# Swap by swap: a nanobody against a bacterial leucine rich repeat variant

The target, a leucine rich repeat variant from bacteria (possibly a single domain): MGKRKTPEERADEERRYAGASTASSDDEFEPFFTDPNQAIRNVAALNPDASAAVLDRFADDRFWSVRIAVAEHPSTTRETLLRLLETDPRRRGVVHHAARERLEAEGVRFDEDGGIVAE

The starting binder, a 122-residue nanobody: QVQLVESGGGVVQAGGSLRLSCAASGSTDSIFRMAWYRQAPGNVRRLVAAIQVGGGITNYEDSVRGRFTISRDNAENTVSLQMNSLKPEDTAIYYCNVLLYGEDGDDGYYSWGQGTQVTVSS

The two are predicted to dock like this:
């Protein structure tokens, strides 16, 4: 059974979605790191104006749905992509593999165990 | 387990339009996001446009914003990409993609279509 949102709750979510998609300076991103709605955090991380510093903060998000936006973002740095890798092979999912694909495209090599080999 | 069927690719003159379509079937209740990626020769596959299932929020690569429109038919789990004002640099294999919730607390999973060629001639 799905819960129903009041008109006020829906309007507030719409404002927060719009804020996330239109943010352009790092200060404007600050409220979205702690927004309770992972979908709004995902939108902020997908924002093309998100800086490398903003993306590095979203890389720490507890939800994979937000971290995948970071792994796919063109402004995400190599250092941030490295932090998105999962060292435990049994826990490697879509975020790990997206980050690895980006790193490989930049020349980073991986061995048979998923460890990084010198460039 | 989701199967993706793409259609709509082809050859078009610069300035023309194409509409890609992708129908998802199978365990579609687990879909978080539907997307189109593209891969030009010698390049990595990159996100073109995405739409979240649970809110309809869209995202676009900068080079296609204003020219491409992603849309989703909720009833049929079909995602479409309307591509207008096509340029030769849009030439690529276009892949339908879904991002699904995983089971047992793991990350989500990608599922990919087989790709459809789009060629934009001068």
């Amino acid at each position: 059974m799905g819960k129903r949102k009041t008109p006020e709750e829906r309007a507030d979510e719409e404002r927060r979605y719009a804020g996330a998609s239109t943010a352009s300076s790092d200060d404007e991103f600050e409220p979205f790191f702690t927004d309770p709605n992972q979908a709004i955090r995902n939108v902020a991380a997908l924002n093309p104006d998100a800086s490398a510093a903003v993306l590095d903060r979203f890389a720490d998000d507890r939800f994979w749905s937000v971290r995948i936006a970071v792994a796919e973002h063109p402004s995400t740095t190599r250092e941030t992509l490295l932090r998105l890798l999962e060292t435990d092979p049994r826990r490697r999912g879509v975020v790990h593999h997206a980050a690895r694909e980006r790193l490989e495209a930049e020349g980073v090599r991986f061995d048979e165990d998923g460890g990084i080999v010198a460039e | 387990q989701v199967q993706l069927v793409e259609s709509g690719g082809g050859v078009v003159q610069a300035g023309g339009s194409l509409r890609l379509s992708c129908a998802a079937s199978g365990s579609t209740d687990s879909i978080f996001r539907m997307a189109w990626y593209r891969q030009a020769p010698g390049n990595v596959r990159r996100l073109v446009a995405a739409i979240q299932v649970g809110g309809g929020i869209t995202n676009y690569e900068d080079s296609v914003r204003g020219r491409f429109t992603i849309s989703r038919d909720n009833a049929e789990n079909t995602v479409s990409l309307q591509m207008n004002s096509l340029k030769p640099e849009d030439t690529a294999i276009y892949y339908c993609n879904v991002l699904l919730y995983g089971e047992d607390g793991d990350d989500g999973y990608y599922s990919w279509g087989q790709g459809t060629q789009v060629t934009v001639s001068s």

The site on the target was mostly helical. It mixed aromatic residues (Tyr17, Phe63, Trp64) and aliphatic ones (Ala39, Val43, Leu46, Ile68, Val94) with polar and charged groups (Glu13, Gln38, Asn42, Glu72, Arg91). All structures and binding outcomes here were predicted, not measured.

In each round, a script made swaps in the parent, meaning the best design so far. Residues are numbered sequentially along each chain, not by an antibody scheme, and CDR1 to CDR3 are the nanobody's variable loops.

## Round 1: R33Y and G105P

Introducing R33Y and G105P into the binder lowered its predicted affinity for the target. CDR1 traded a positive charge for an aromatic ring, and CDR3 traded flexible glycine for rigid proline. Neither the starting design nor this variant could be placed reliably on the target, so contacts could not explain the drop.

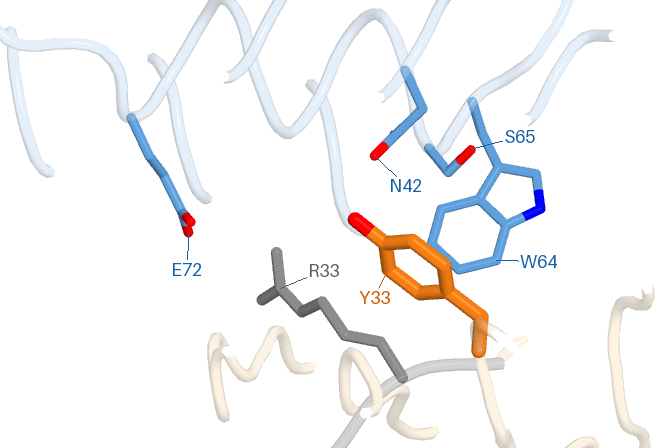
R33Y with target Asn42, Trp64, Ser65 and Glu72; close-ups show the old side chain in gray, the new one in orange and target residues in blue. Only one of the repeated predictions is pictured each time, with dashes for its possible hydrogen bonds; the text goes by what most predictions agree on, which may be fewer bonds.

## Round 2: Q52E and G108P

From what the model said, Q52E with G108P likely diminished binding. These swaps added a negative charge to CDR2 and constrained the CDR3 backbone. The binder's position remained uncertain, leaving the cause unknown.

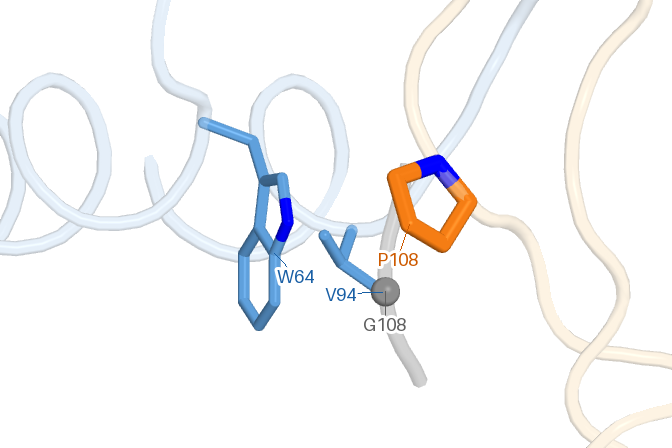
G108P with target Trp64 and Val94.

## Round 3: L100P and D107G

Placed in the parent, L100P and D107G seemed unfavorable to predicted binding. Together they stiffened one point in CDR3 and loosened another, while removing a leucine side chain and a charge. Again there was no dependable interface to interpret, and the starting design remained the parent.

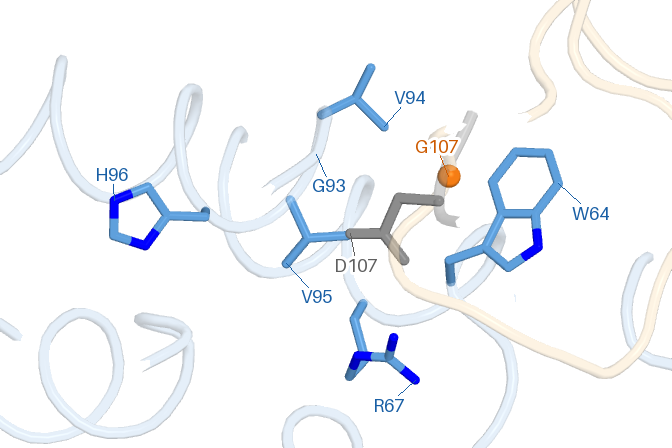
D107G with target Trp64, Arg67 and Gly93 through His96.

## Round 4: G54E, E103D and G105P

Introducing G54E, E103D and G105P raised the binder's predicted affinity, and all three were carried forward. A defined pose now emerged, although the new residues contributed little direct contact. In CDR2, Glu54 grazed target Tyr17 and Ala39. In CDR3, Pro105 brushed target Trp64, while Asp103 had no consistent partner.

Replacing two glycines may have narrowed the range of loop shapes. However, G105P had also appeared in the rejected pair of round 1, and no single swap could take the credit.

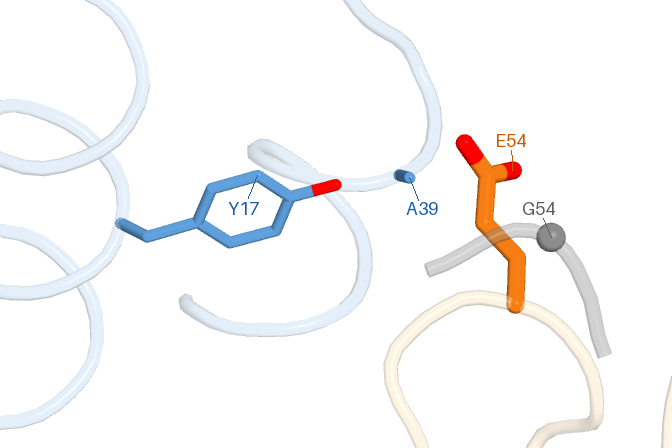
G54E with target Tyr17 and Ala39.

## Round 5: F32G and Y101S

According to the model, F32G with Y101S likely diminished binding sharply. The parent's Phe32, in CDR1, had rested against target Phe63, Trp64 and Ser65, and its Tyr101, in CDR3, had met the same two rings. Without these side chains, the binder had no reliable placement. Glycine and serine were probably too small to cover such a broad aromatic surface.

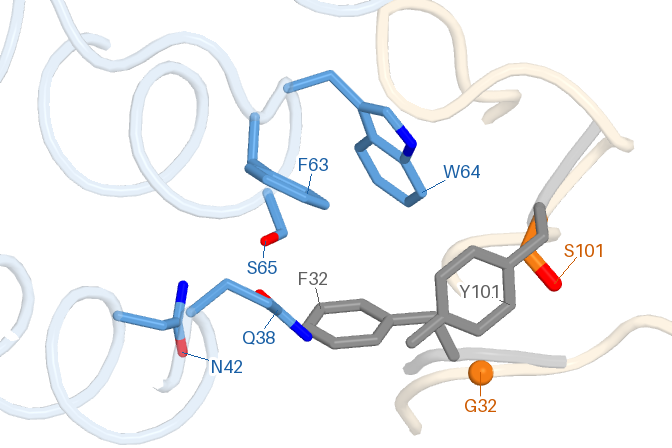
F32G and Y101S with target Gln38, Asn42, Phe63, Trp64 and Ser65.

## Round 6: F32L

On its own in the parent, F32L appeared unfavorable to modelled binding. Leucine kept the position hydrophobic, yet the pose again became uncertain. This isolated swap suggested that greasiness was not enough beside target Phe63 and Trp64, and that the size or flat face of phenylalanine mattered. The binder kept Phe32.

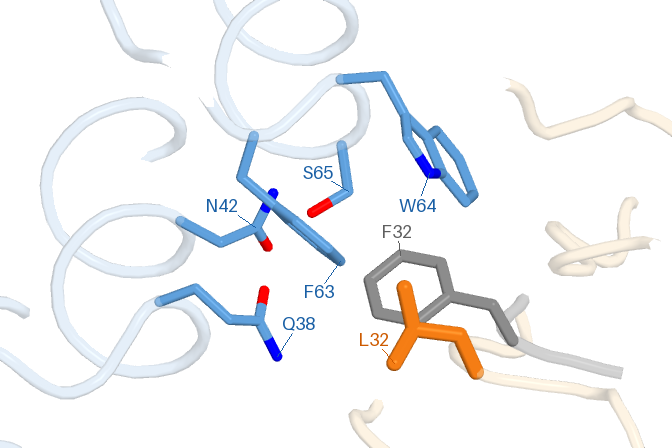
F32L with target Gln38, Asn42, Phe63, Trp64 and Ser65.

## Round 7: G55Y and I57T

Introducing G55Y and I57T into CDR2 greatly raised predicted affinity, making this variant the parent. Binder Gly55 had lacked a steady partner, whereas Tyr55 lay against target Tyr17, Ala39, Ile40 and Val43. Binder Ile57 had touched target Val43, while Thr57 met target Leu46.

The pose also shifted. Binder Leu47 reached target Glu72, and binder Leu99 reached target Ile68 and Val94. Meanwhile, binder Phe32 left target Phe63, and binder Tyr37 lost its hydrogen bond to target Glu72. Covering a hydrophobic patch with a large ring plausibly helped, though this round did not separate the two swaps.

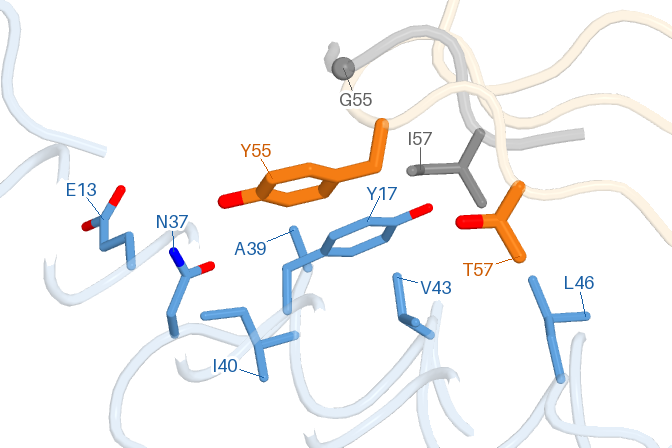
G55Y and I57T with target residues including Tyr17, Ala39, Ile40, Val43 and Leu46.

## Round 8: F32R, R33L and Y110E

The model indicated that F32R, R33L and Y110E together likely weakened binding severely. In the parent, Phe32 had contacted target Asn42, Trp64 and Ser65, binder Arg33 had formed a salt bridge with target Glu72, and binder Tyr110 had leaned on target Val94. The variant could not be positioned with confidence. Putting charges in place of two packed rings, removing the salt bridge, or both could have been responsible.

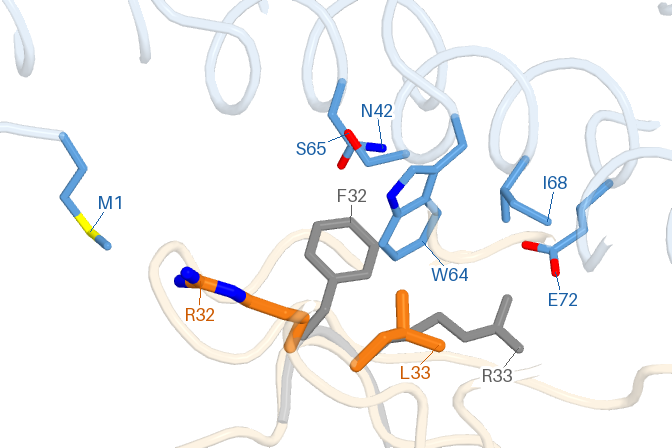
F32R and R33L, laid onto the earlier design's pose, with target residues including Asn42, Trp64, Ser65 and Glu72.

## Round 9: R33Q, T57D and L100I

In the parent, R33Q, T57D and L100I seemed strongly unfavorable to predicted binding, and no trustworthy pose remained. Neutral glutamine could not reproduce the salt bridge from binder Arg33 to target Glu72. Aspartate put a charge where binder Thr57 had met the hydrophobic target Leu46. Binder Leu100 had only skimmed target Trp64, but isoleucine's different branching might have disturbed CDR3. Any of the three could have contributed.

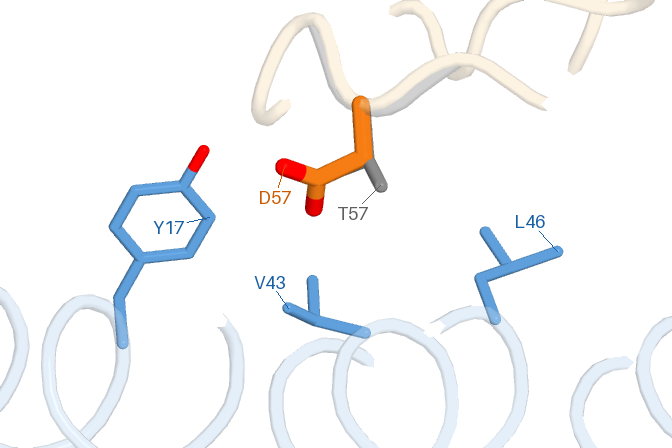
T57D, laid onto the earlier design's pose, with target Tyr17, Val43 and Leu46.

## Round 10: E54S and N59D

Introducing E54S and N59D into CDR2 lowered computed affinity substantially. Binder Glu54 had made only glancing contact with target Ala39, while binder Asn59 had sat against target Leu46. A negative charge at position 59 may have suited that nonpolar neighbor poorly, but the variant had no settled pose in which to check this.

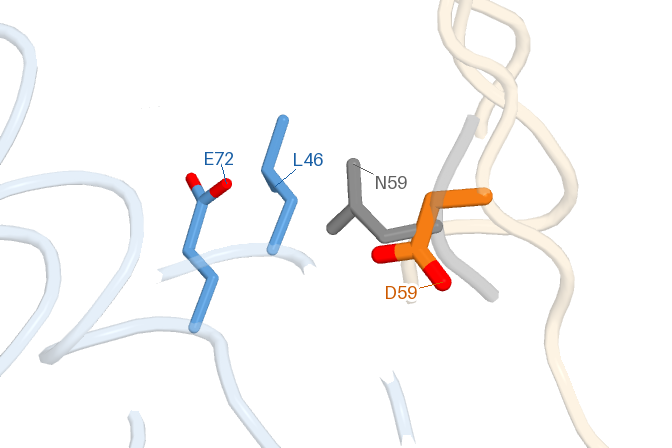
N59D with target Leu46 and Glu72.

## Round 11: Y101M and D106N

By the model's account, Y101M with D106N likely diminished binding greatly. In CDR3, Met101 preserved the tyrosine's packing against target Trp64 but lost its hydrogen bond to target Gln38. Binder position 106 lost its charge and still only brushed target Trp64.

Elsewhere, binder Tyr55 slipped off target Ile40 and Val43, while binder Tyr37 and Tyr110 gained hydrogen bonds to target Glu72. Those gains apparently did not offset the losses.

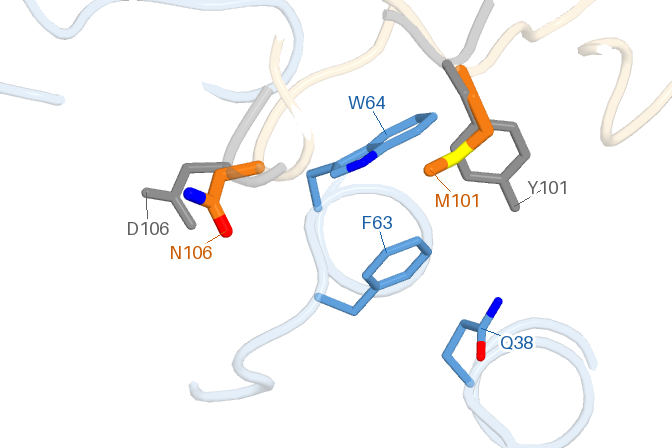
Y101M and D106N with target Gln38, Phe63 and Trp64.

## Round 12: Y55G and P105G

Restoring two starting glycines with Y55G and P105G appeared highly unfavorable to predicted binding. Binder position 55 lost its hold on target Tyr17, Ala39, Ile40 and Val43, and position 105 lost its light touch on target Trp64. Binder Thr57 moved from target Leu46 to Tyr17, and binder Gln52 lost a hydrogen bond to target Asn42. The result fitted an important role for the tyrosine ring, although a looser CDR3 could also have been costly.

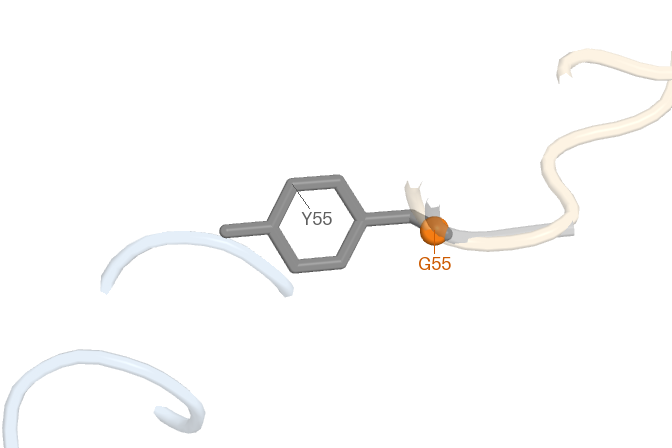
Y55G, with the old binder laid onto the new pose and no target residue near enough to draw.

## Round 13: Q52M

Introducing Q52M raised the binder's predicted affinity, and this variant replaced the round 7 parent. In CDR2, Gln52 had hydrogen-bonded to target Asn42, whereas Met52 nestled against target Tyr17 and Val43. A flexible, nonpolar side chain seemed better suited to that hydrophobic surface.

The gain belonged to this one swap, but part of it may have come through the accompanying shift in pose. Binder Phe32 exchanged target Trp64 for Ala39. Target Glu72 lost its salt bridge with binder Arg33 and its contact with binder Leu47, gaining instead packing and a hydrogen bond from the framework's Tyr37.

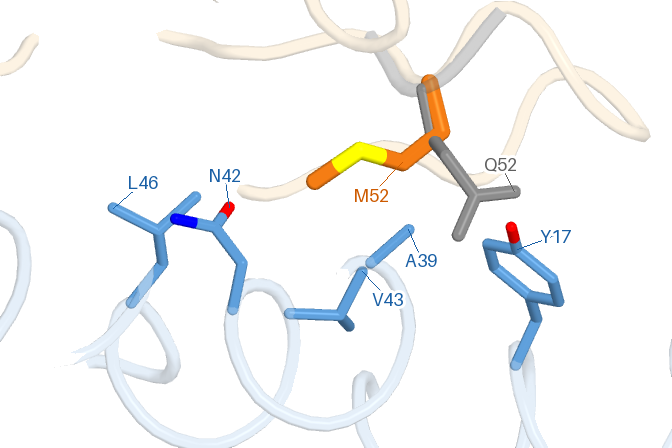
Q52M, with the old binder laid onto the new pose, beside target Tyr17, Ala39, Asn42, Val43 and Leu46.

## Round 14: Y55S and P105M

From what the model said, Y55S with P105M likely reduced binding by a wide margin. In the shifted parent, Tyr55 had lain along target Glu13, Glu14 and Tyr17, with a hydrogen bond to Glu13. Serine retained only the contact with Tyr17.

Binder Pro105 had fitted against target Arg62 and Phe63 and shared a backbone hydrogen bond with target Trp64, but methionine made no lasting contact. Both loops lost support, so both swaps may have mattered.

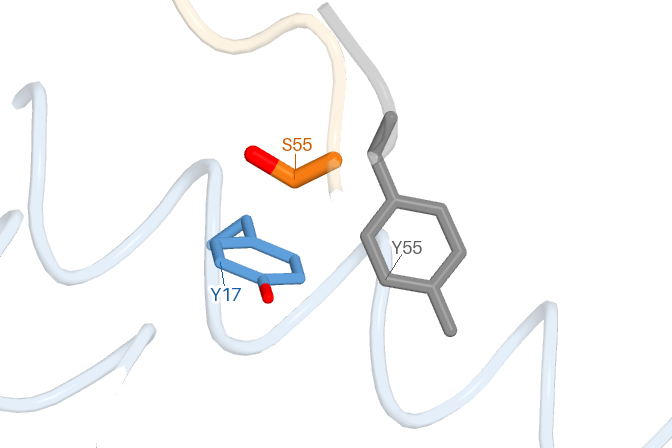
Y55S, with the old binder laid onto the new pose, beside target Tyr17.

## Round 15: Y55H, T57H and P105Y

Placed in the parent, Y55H, T57H and P105Y seemed very unfavorable to modelled binding. Binder His55 still met target Tyr17 but no longer reached target Glu13 or Glu14. Binder His57 kept the threonine's contact with target Tyr17 and added target Val43.

Binder Tyr105 merely grazed target Trp64, Arg67 and Arg91, without proline's packing or backbone hydrogen bond. Since glycine and methionine had also made poor contact there, proline's backbone geometry probably counted for more than bulk.

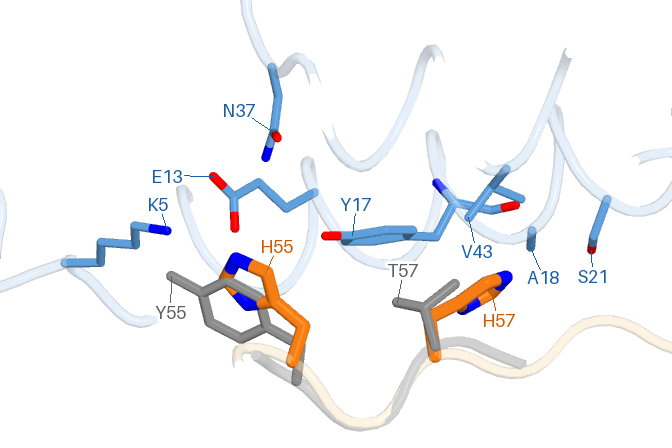
Y55H and T57H, with the old binder laid onto the new pose, beside target residues including Glu13, Tyr17 and Val43.

## Round 16: Y110R

Introducing Y110R into CDR3 left predicted affinity about the same, and the parent was retained. Binder Tyr110 had contacted target Trp64, Ile68 and Glu72, hydrogen-bonding to the last. Arginine kept the contact with target Ile68 and formed a salt bridge with target Glu72, while binder Asp107 lost a backbone hydrogen bond to target Trp64. The new charge pair may have roughly balanced what was lost.

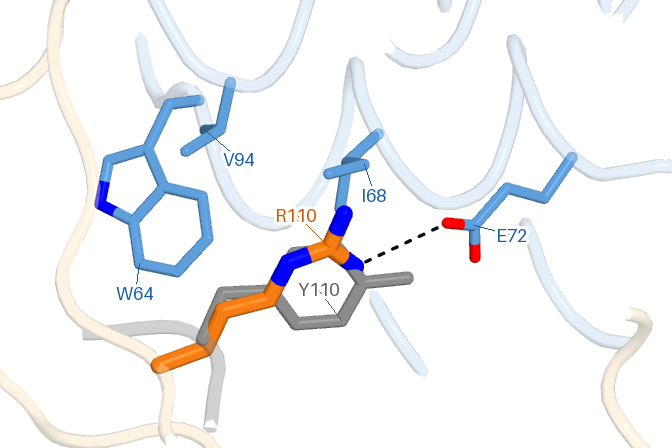
Y110R with target Trp64, Ile68, Glu72 and Val94.

## Round 17: N59S and G102V

According to the model, N59S with G102V likely enhanced binding, and both swaps were kept. Binder Gly102 had scarcely reached target Gln38 and Phe63, whereas Val102 pressed against target Phe63 and Trp64 and made a backbone hydrogen bond to target Gln38.

Binder Asn59 had touched target Leu46 and hydrogen-bonded to the backbone of target Val43, while serine only brushed target Leu46 and Pro48. The added nonpolar contact in CDR3 offered a plausible explanation, but neither swap was tested alone.

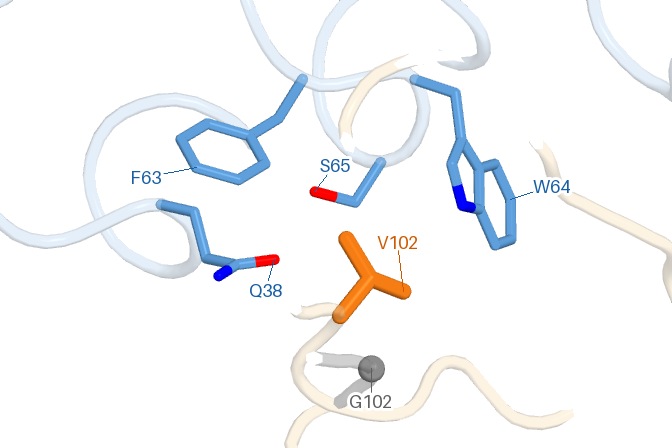
G102V with target Gln38, Phe63, Trp64 and Ser65.

## The final design

The round 17 design was the best overall, with far better predicted binding than the start. It carried Q52M, G54E, G55Y, I57T, N59S, G102V, E103D and G105P, and its interface was modelled with confidence.

Its sequence: QVQLVESGGGVVQAGGSLRLSCAASGSTDSIFRMAWYRQAPGNVRRLVAAIMVEYGTTSYEDSVRGRFTISRDNAENTVSLQMNSLKPEDTAIYYCNVLLYVDDPDDGYYSWGQGTQVTVSS

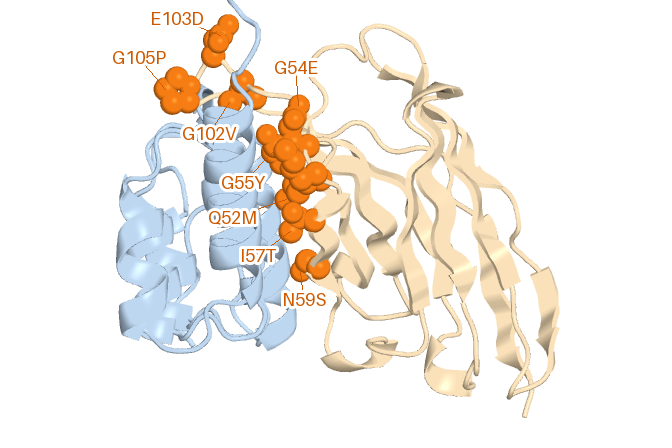
The whole final complex, with the target in pale blue, the binder in pale orange and side chains that differ from the start as orange spheres.

## What this target wants from a binder

The predictions favored covering two hydrophobic patches. Around target Tyr17 and Val43, they favored a CDR2 with nonpolar Met52 and with Tyr55, which could both pack and hydrogen-bond to target Glu13. Around target Phe63 and Trp64, they favored a CDR3 with Leu99, compact Val102 and rigid Pro105, supported by backbone hydrogen bonds. Between the patches, the rings of binder Phe32 and Tyr101 covered target Ala39 and its neighbors.

Polar partners completed the modelled interface. Target Glu72 took hydrogen bonds from binder Tyr37 and Tyr110, with arginine about as good at position 110, and target Arg91 paired with binder Asp106.

The predictions argued against removing the rings at binder positions 32 and 101, shrinking Tyr55, replacing Pro105, or placing aspartate at 57 or 59 beside nonpolar target surface. Only F32L, Q52M and Y110R were tested alone, so the other preferences rested on grouped swaps or on modelled contacts.